Engineer: The target is a putative bacterial oxidoreductase: MPSLHGKWSLVTGASRGVGAHLSTALAQLGSNVVLHSRRLDHTRDLAARLAQTGVKVVTVAGELSDQRAVDDLLDAALEQAGAIDIVYNNAAIMTPYRENTWEVTAEDFRTSFEVNVISLARICYRLMPPMLSRRWGRVVNLTSGIKEQPELCAYSISKAAVDKFVRDFVPKLAGTGVQMNLLDPGWLRTDLGGPRAPNDPATCLPGALVPALLDDGISGRFFCAQDYAGLTIEAALTKAGRR

The starting minibinder is: SLYIKNKEDLKENYENMKKLLEKMAKLLEEGNSEENKKEIEQLMQIFDFSMEQLQDVKEDIMEEEEIDEELLEKVEEYMKALKEIYAKFLKKLQ

The two are predicted to dock like this:
């Protein structure tokens, strides 16, 4: 059974959905957690519950479209945690679906890029140099498998930019002990969304944990969480590592 | 919300989500091809995300020091209408 005892994990967008499930699972593996949300009270109940597992729990808040707020939440996270070993860039925004494709706006692009690309890059640029200095780190950037929907072009291109960002970093990370990879959590049933979603939110586990737990020195991989549904953590790691 | 700041933004979002549901219904009427099934599934995923973001808008409004009651009422009205249309689509889908 893998252990994350003594590690610190930052999860953006932790208040519900994939972020909440990831945060819970990381804490169950012994990781201390920094829970990010737009407002501090959004993670109050989750933080209280996770503290009962015996790990340290820090909450930070900030709107990811505001890069000063991003700097401030990272300052607060590092002040309280000391070091961040694992980062899940899970928070994202989806701009409006525009049935008339030609009405996708410049503001759709600005909003998608500010949250999904720029804040993610800023977090990576702040947290990865210390990971490189310590020669250990895990960065997991959530992406999307949605294809061929120009009505959602701004969102889709923002996720393609994240894919490109990760893949271009691969040579810089080889041999460093820092791994940066992509995760598609899949389409998950939520309390608010579609009752017909094929996947219970918990089915993103253990697959969503694999890129954080795998120790193969490889970056630039695209992990589909649903490929690992129903497996134990150990079986998922064997499948992902061919080990 | 970053893209829903007022009643006009909210109405625009609602109309886009209705058109999304109409597209899903049209694809279902065109037949049961694998291509149509895959596209319907993606559109349903997009709809689910959009509903989650409307819930975020609702929560943001409720958390202001001075609640804009008219905007809150409109968000709730639109979410209810969208859920009703979606429920009818889901019955046809099964």
């Amino acid at each position: 059974m893998p252990s994350l005892h003594g590690k610190w994990s930052l999860v953006t967008g932790a208040s519900r959905g994939v972020g909440a499930h990831l945060s819970t699972a990381l804490a169950q593996l012994g990781s201390n957690v920094v829970l990010h949300s737009r407002r501090l009270d959004h993670t109050r109940d989750l933080a209280a519950r996770l503290a009962q597992t015996g790990v340290k729990v820090v909450t930070v808040a900030g709107e990811l479209s505001d890069q000063r707020a991003v700097d401030d939440l990272l300052d607060a996270a590092l002040e309280q945690a000391g070091a961040i070993d694992i980062v899940y860039n899970n928070a994202a925004i989806m701009t409006p679906y525009r049935e008339n494709t030609w009405e996708v706006t410049a503001e759709d692009f600005r909003t998608s890029f500010e949250v999904n690309v720029i804040s993610l890059a800023r977090i990576c640029y702040r947290l990865m140099p210390p990971m490189l200095s310590r020669r250990w780190g895990r960065v997991v950037n959530l992406t999307s498998g949605i294809k061929e929907q120009p009505e959602l072009c701004a969102y889709s291109i923002s996720k393609a930019a994240v894919d490109k960002f990760v893949r271009d970093f691969v040579p810089k990370l080889a041999g460093t002990g820092v791994q940066m990879n992509l995760l598609d959590p899949g389409w998950l049933r939520t309390d608010l969304g579609g009752p017909r979603a094929p996947n219970d939110p918990a089915t993103c586990l253990p697959g969503a944990l694999v890129p954080a737990l795998l120790d193969d020195g490889i970056s630039g991989r695209f992990f589909c969480a649903q490929d690992y549904a129903g497996l134990t953590i150990e079986a998922a790691l064997t499948k992902a590592g061919r080990r | 919300s970053l893209y829903i700041k007022n009643k006009e933004d909210l109405k625009e979002n609602y109309e886009n989500m209705k058109k999304l549901l109409e597209k899903m219904a049209k694809l279902l009427e065109e037949g049961n091809s694998e291509e149509n099934k895959k596209e319907i599934e993606q559109l349903m995923q997009i709809f689910d995300f959009s509903m989650e973001q409307l819930q975020d808008v609702k929560e943001d409004i409720m958390e202001e020091e001075e609640i804009d009651e008219e905007l809150l009422e409109k968000v709730e009205e639109y979410m209810k209408a969208l859920k009703e249309i979606y429920a009818k689509f889901l019955k046809k889908l099964q």

Analyst: However plausible they look, all the structures and binding effects here are computed, not measured.

Engineer: What does N13M+E64D do to the binder?

Analyst: Predicted binding is about the same, so the starting design remains the incumbent. Loop residue Asp64 forms a salt bridge with target Arg39 that Glu64 lacks, while Met13 gives up a faint contact with target Pro96. Binder Leu2 and Tyr3 also slip off target Ile93, perhaps offsetting the new bridge.

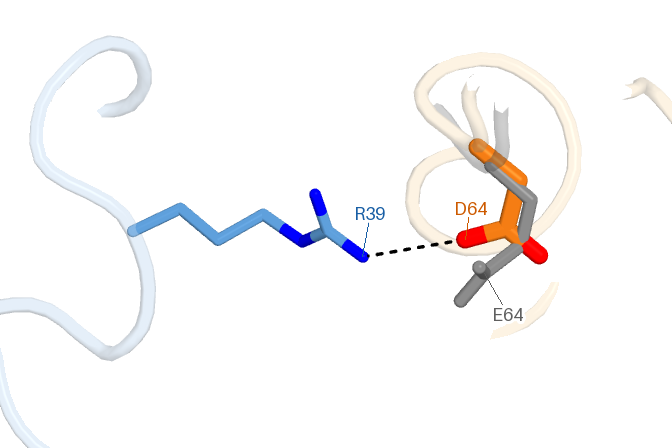
E64D beside target Arg39, with the old side chain gray, the new one orange and target residues blue. Dashes in these pictures mark polar contacts in a single prediction; the description keeps to bonds found in a majority of the models.

Engineer: And L43Y+L93K?

Analyst: This mutant is predicted to bind much as the incumbent does, and is set aside. In helix 2, Leu43 rests against target Tyr97, whereas the larger tyrosine only grazes it and Gln149. Lys93 loses a marginal contact with target Arg196. New hydrogen bonds from binder Tyr3 may compensate.

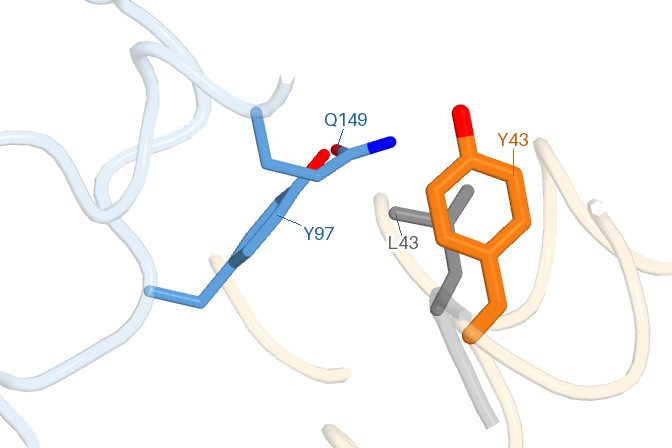
L43Y with target Tyr97 and Gln149.

Engineer: How about E52Q+Q53F+E59Y+E63S, all in helix 2?

Analyst: Together they are predicted to diminish binding. Gln52 loses the hydrogen bond to target Thr190, Phe53 cannot donate glutamine's hydrogen bond to the backbone of target Met94, and Tyr59 forfeits the salt bridge with target Arg16. Ser63 merely leans on target Arg39. Losing polar partners probably hurts, but no single mutation can be blamed.

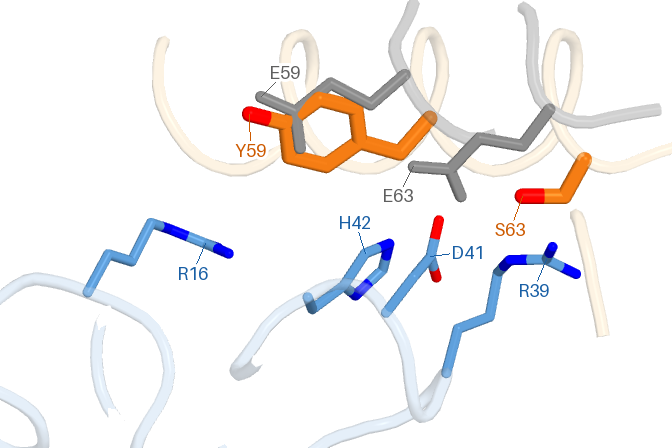
E63S and E59Y near target Arg16, Arg39, Asp41 and His42.

Engineer: What happens with Q42L+L43A+E63L+Y86F?

Analyst: It is predicted to bind worse, and the binder shifts on the target. Leu42 still meets target Ile146 but lacks glutamine's hydrogen bond to the Lys147 backbone. Ala43 falls short of target Tyr97, and Leu63 loses the polar links to target Arg39 and His42. Position 86 stays outside the interface.

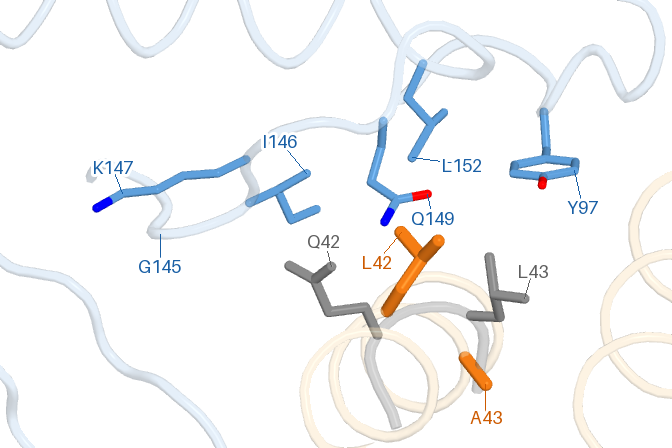
Q42L and L43A by target Tyr97, Ile146, Lys147 and Gln149.

Engineer: What about E59D+E63S?

Analyst: The pair is predicted to boost binding and becomes the incumbent. Binder Glu63 has a salt bridge with target Arg39, but sits close to the like charge of Asp41. Serine instead hydrogen-bonds to Asp41 and His42, and to Arg39 through the backbone. The shorter Asp59 keeps the bridge to target Arg16 and settles against His42, while binder Glu52 and Glu64 gain salt bridges. Relieving repulsion plausibly helps, though the earlier Ser63 mutant lacks these hydrogen bonds, so context seems to matter.

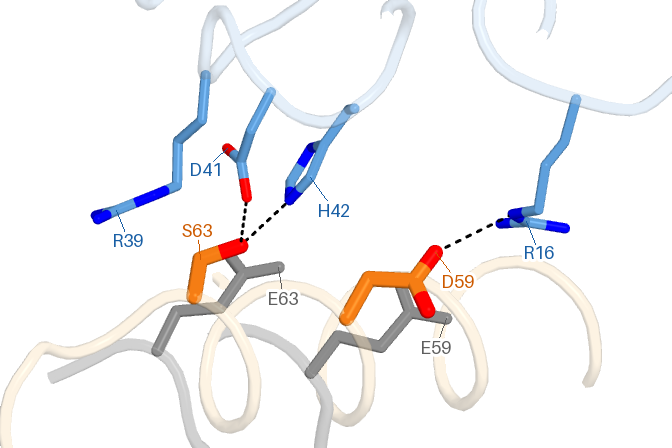
E63S and E59D among target Arg16, Arg39, Asp41 and His42.

Engineer: From there, what does L2K+Y3K+M44F+S63D give?

Analyst: The prediction is far worse binding. In the binder's opening loop, Leu2 and Tyr3 cover a largely nonpolar target patch including Ile93, Pro96 and Thr111. Both lysines abandon it, probably because charged groups favor water. Asp63 bridges to target Arg39 but returns a negative charge beside Asp41. Phe44 gains contact with target Trp187 without rescuing the mutant.

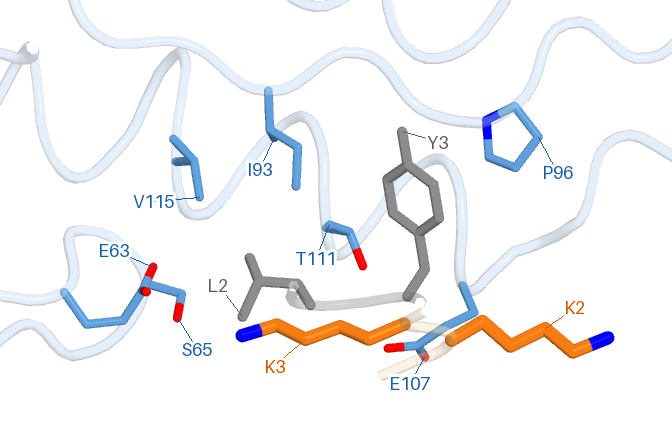
Y3K and L2K around target Ile93, Pro96, Glu107 and Thr111.

Engineer: And E41R+Y86H?

Analyst: Binding is predicted to change little, so the incumbent stays. Glu41 only brushes target Thr190, while arginine lies against Trp187 and Leu192. His86, like the tyrosine, makes no lasting contact with the target. Extra contact at this edge apparently adds little.

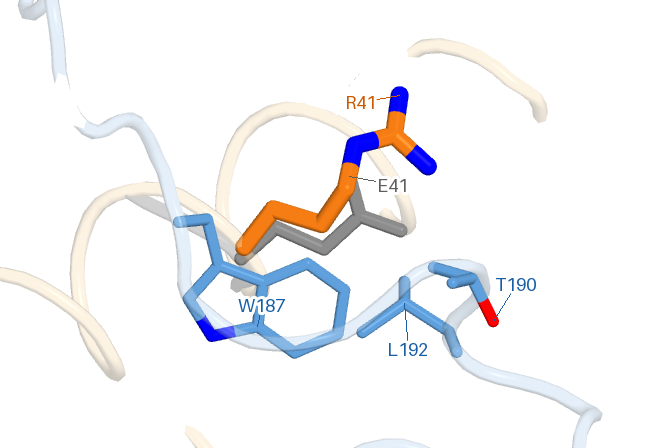
E41R with target Trp187, Thr190 and Leu192.

Engineer: How does Q42L+I46R fare?

Analyst: It is predicted to diminish binding sharply. Ile46 nestles among target Met94, Tyr97, Ile146 and Leu152, and arginine keeps only Tyr97 and Leu152. A long, charged side chain likely suits this greasy site poorly. Leu42 also loses the hydrogen bond to target Lys147, and helix 1 loses salt bridges to target Arg98 and Glu151, so arginine may not be solely responsible.

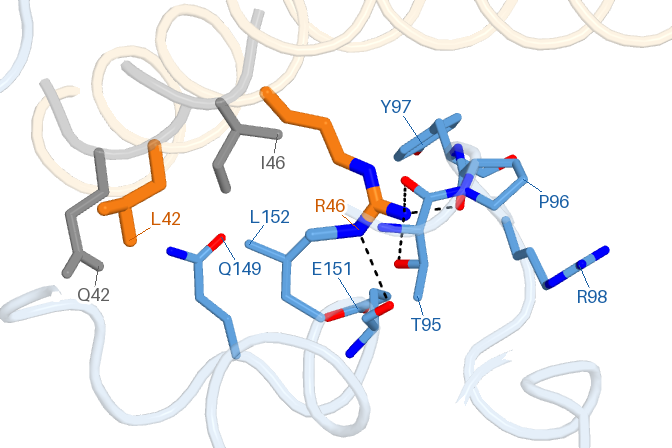
I46R and Q42L near target Tyr97, Gln149, Glu151 and Leu152.

Engineer: What about K19I+E41L+L43V+D60N?

Analyst: This mutant is predicted to bind worse. Neutral Asn60 loses the salt bridge with target Arg38, and the shorter Val43 no longer reaches target Tyr97. Ile19 still lies against target Glu99. Leu41 adds contacts around target Trp187 and Leu192, but these apparently cannot cover the losses.

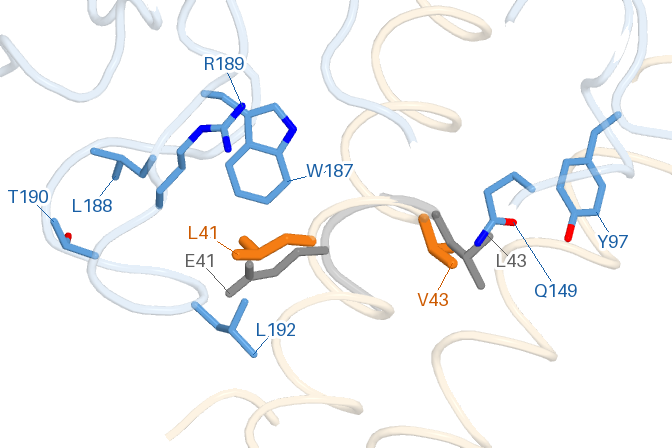
E41L and L43V with target Tyr97, Trp187, Arg189 and Leu192.

Engineer: And Y3F+M44E+S50Q+E64D?

Analyst: Better binding is predicted, making this the new incumbent. Phe3 stays on target Ile93, Thr95 and Pro96, trading Met94 for Asp108 and Thr111. Where Met44 hardly meets the target, glutamate lies against Trp187 and forms a salt bridge with Arg196. Gln50 reaches farther than serine, resting on target Met94 and hydrogen-bonding to the Thr95 backbone. Asp64 preserves the bridge to target Arg39. The new polar pairings look useful, but the credit belongs to the group.

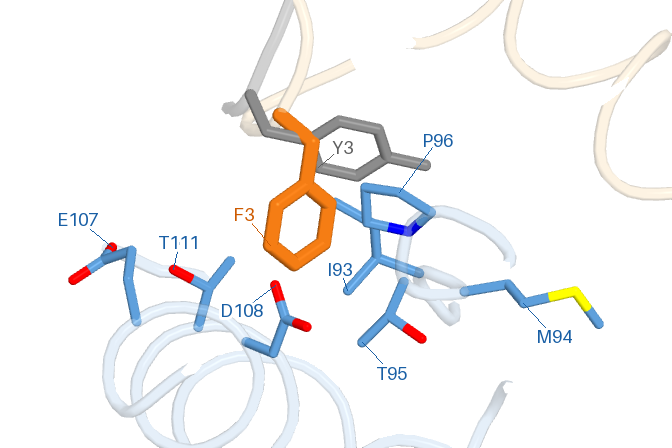
Y3F beside target Ile93, Thr95, Pro96, Asp108 and Thr111.

Engineer: On that design, what does K19G+L20K+D59A+L93M do?

Analyst: It is predicted to diminish binding. Ala59 keeps its contacts with target His42 but has no charge to pair with Arg16. Gly19 loses target Glu99 and may loosen helix 1, since glycine favors flexibility. Met93 leaves target Arg196, while Lys20 still reaches target Tyr97.

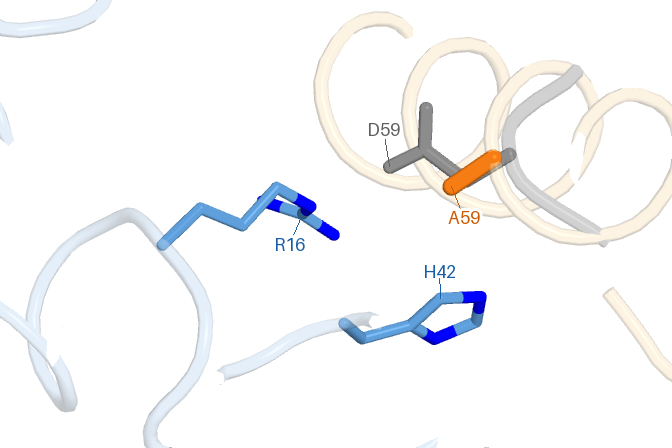
D59A next to target Arg16 and His42.

Engineer: How about F3R+E41K+L43I+D48N?

Analyst: Predicted binding is worse. Arg3 exchanges phenylalanine's broad packing for a salt bridge with target Glu107, probably a poor trade given the similar retreat of Lys3. Ile43 misses target Tyr97, suggesting that shape matters as well as greasiness. Asn48 loses the hydrogen bond to target Trp187, and Lys41 remains peripheral.

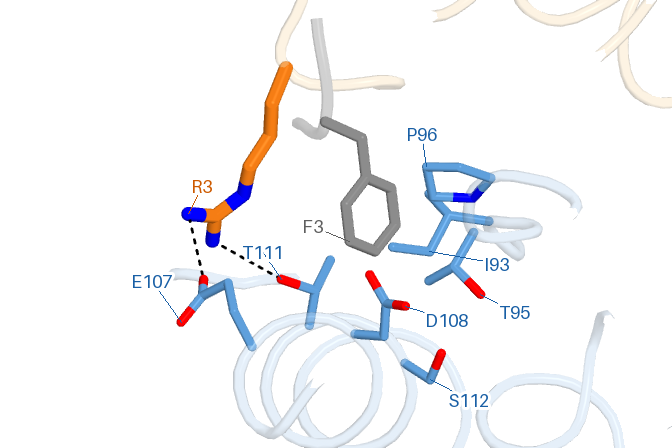
F3R with target Ile93, Pro96, Glu107 and Thr111.

Engineer: And K19E+E44R+F49P+D59I?

Analyst: The combination is predicted to bind worse. Reversing the charge at position 44 removes both the bridge to target Arg196 and the contact with Trp187. Pro49 keeps target Met94 but loses Ala92, and proline may distort helix 2. Ile59 touches target Arg16 without pairing with its charge. Glu19 stays against target Glu99.

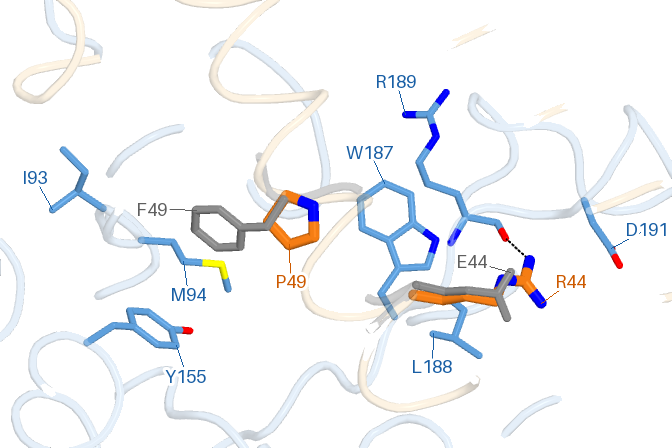
E44R and F49P near target Met94, Trp187 and Asp191.

Engineer: What does E44W+D60N+S63Q+D64W give?

Analyst: These mutations are predicted to diminish binding. Trp44, Asn60 and Trp64 lose the salt bridges to target Arg196, Arg38 and Arg39, respectively. Gln63 loses serine's hydrogen bonds, including those to target Asp41 and His42. Trp44 still meets target Trp187, but bulk seems a poor substitute for complementary charge.

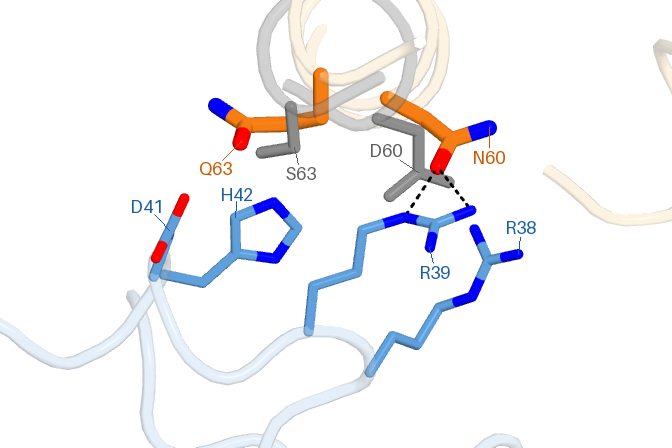
S63Q and D60N by target Arg38, Arg39, Asp41 and His42.

Engineer: What about F3L+Q45V+I46A+F47M?

Analyst: Binding is predicted to stay roughly level, and the incumbent holds. Leu3 retains target Ile93 and Thr95. Val45 moves from target Ile146 and Trp187 to Leu188, and Ala46 touches only target Met94. Position 47 stays clear of the target. Binder Lys19 gains a salt bridge as Lys23 loses one, and the contacts don't really explain why reduced packing costs so little.

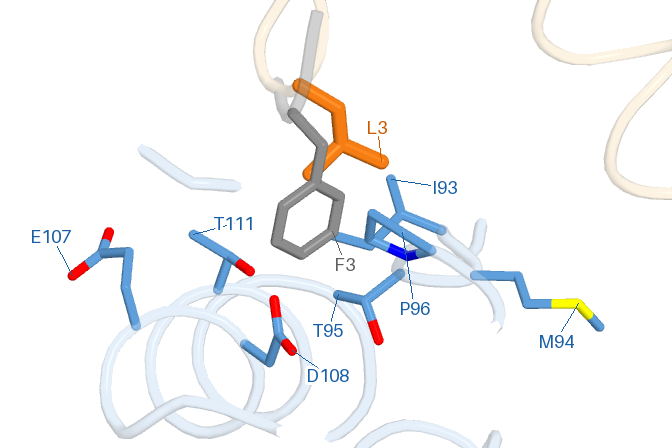
F3L with target Ile93, Thr95, Pro96 and Thr111.

Engineer: Which design comes out best overall?

Analyst: The incumbent, carrying Y3F+M44E+S50Q+E59D+E63S+E64D. It is predicted to bind far better than the start, with a confidently modelled interface: SLFIKNKEDLKENYENMKKLLEKMAKLLEEGNSEENKKEIEQLEQIFDFQMEQLQDVKDDIMSDEEIDEELLEKVEEYMKALKEIYAKFLKKLQ

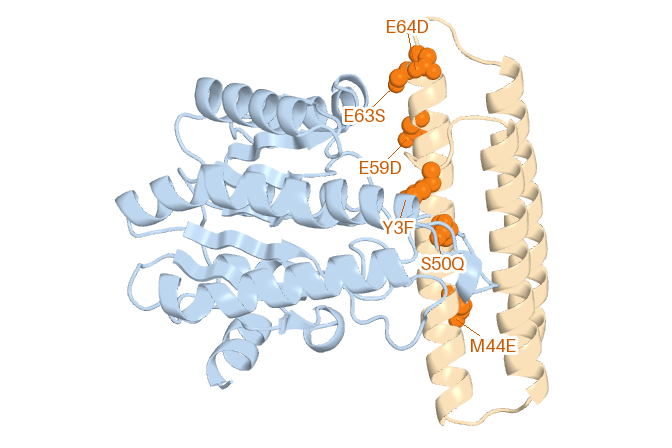
The final complex, with the target pale blue, the binder pale orange and side chains that differ from the start as orange spheres.

Engineer: So what does this target want from a binder?

Analyst: The predictions favor a helix that combines nonpolar packing with well-placed acids, although grouped mutations make each position's role an inference. Binder Glu52, Asp56 and Asp59 pair with target Arg16, Asp60 with Arg38, Asp64 with Arg39, and Glu44 with Arg196. Position 63 appears to suit a small, neutral hydrogen-bonding residue such as serine, because target Asp41 is close.

Binder positions 2 and 3 favor hydrophobic side chains over the target's Ile93 patch. Position 46 suits isoleucine and tolerates alanine in one combination, while position 43 reaches target Tyr97 best with leucine. Binder glutamines at 42, 50 and 53 hydrogen-bond to the target backbone, and Asp48 to target Trp187.

The predictions argue against positive charges at binder positions 2, 3, 44 and 46, an acid at 63, proline within helix 2, and removing the acids that face the target's arginines.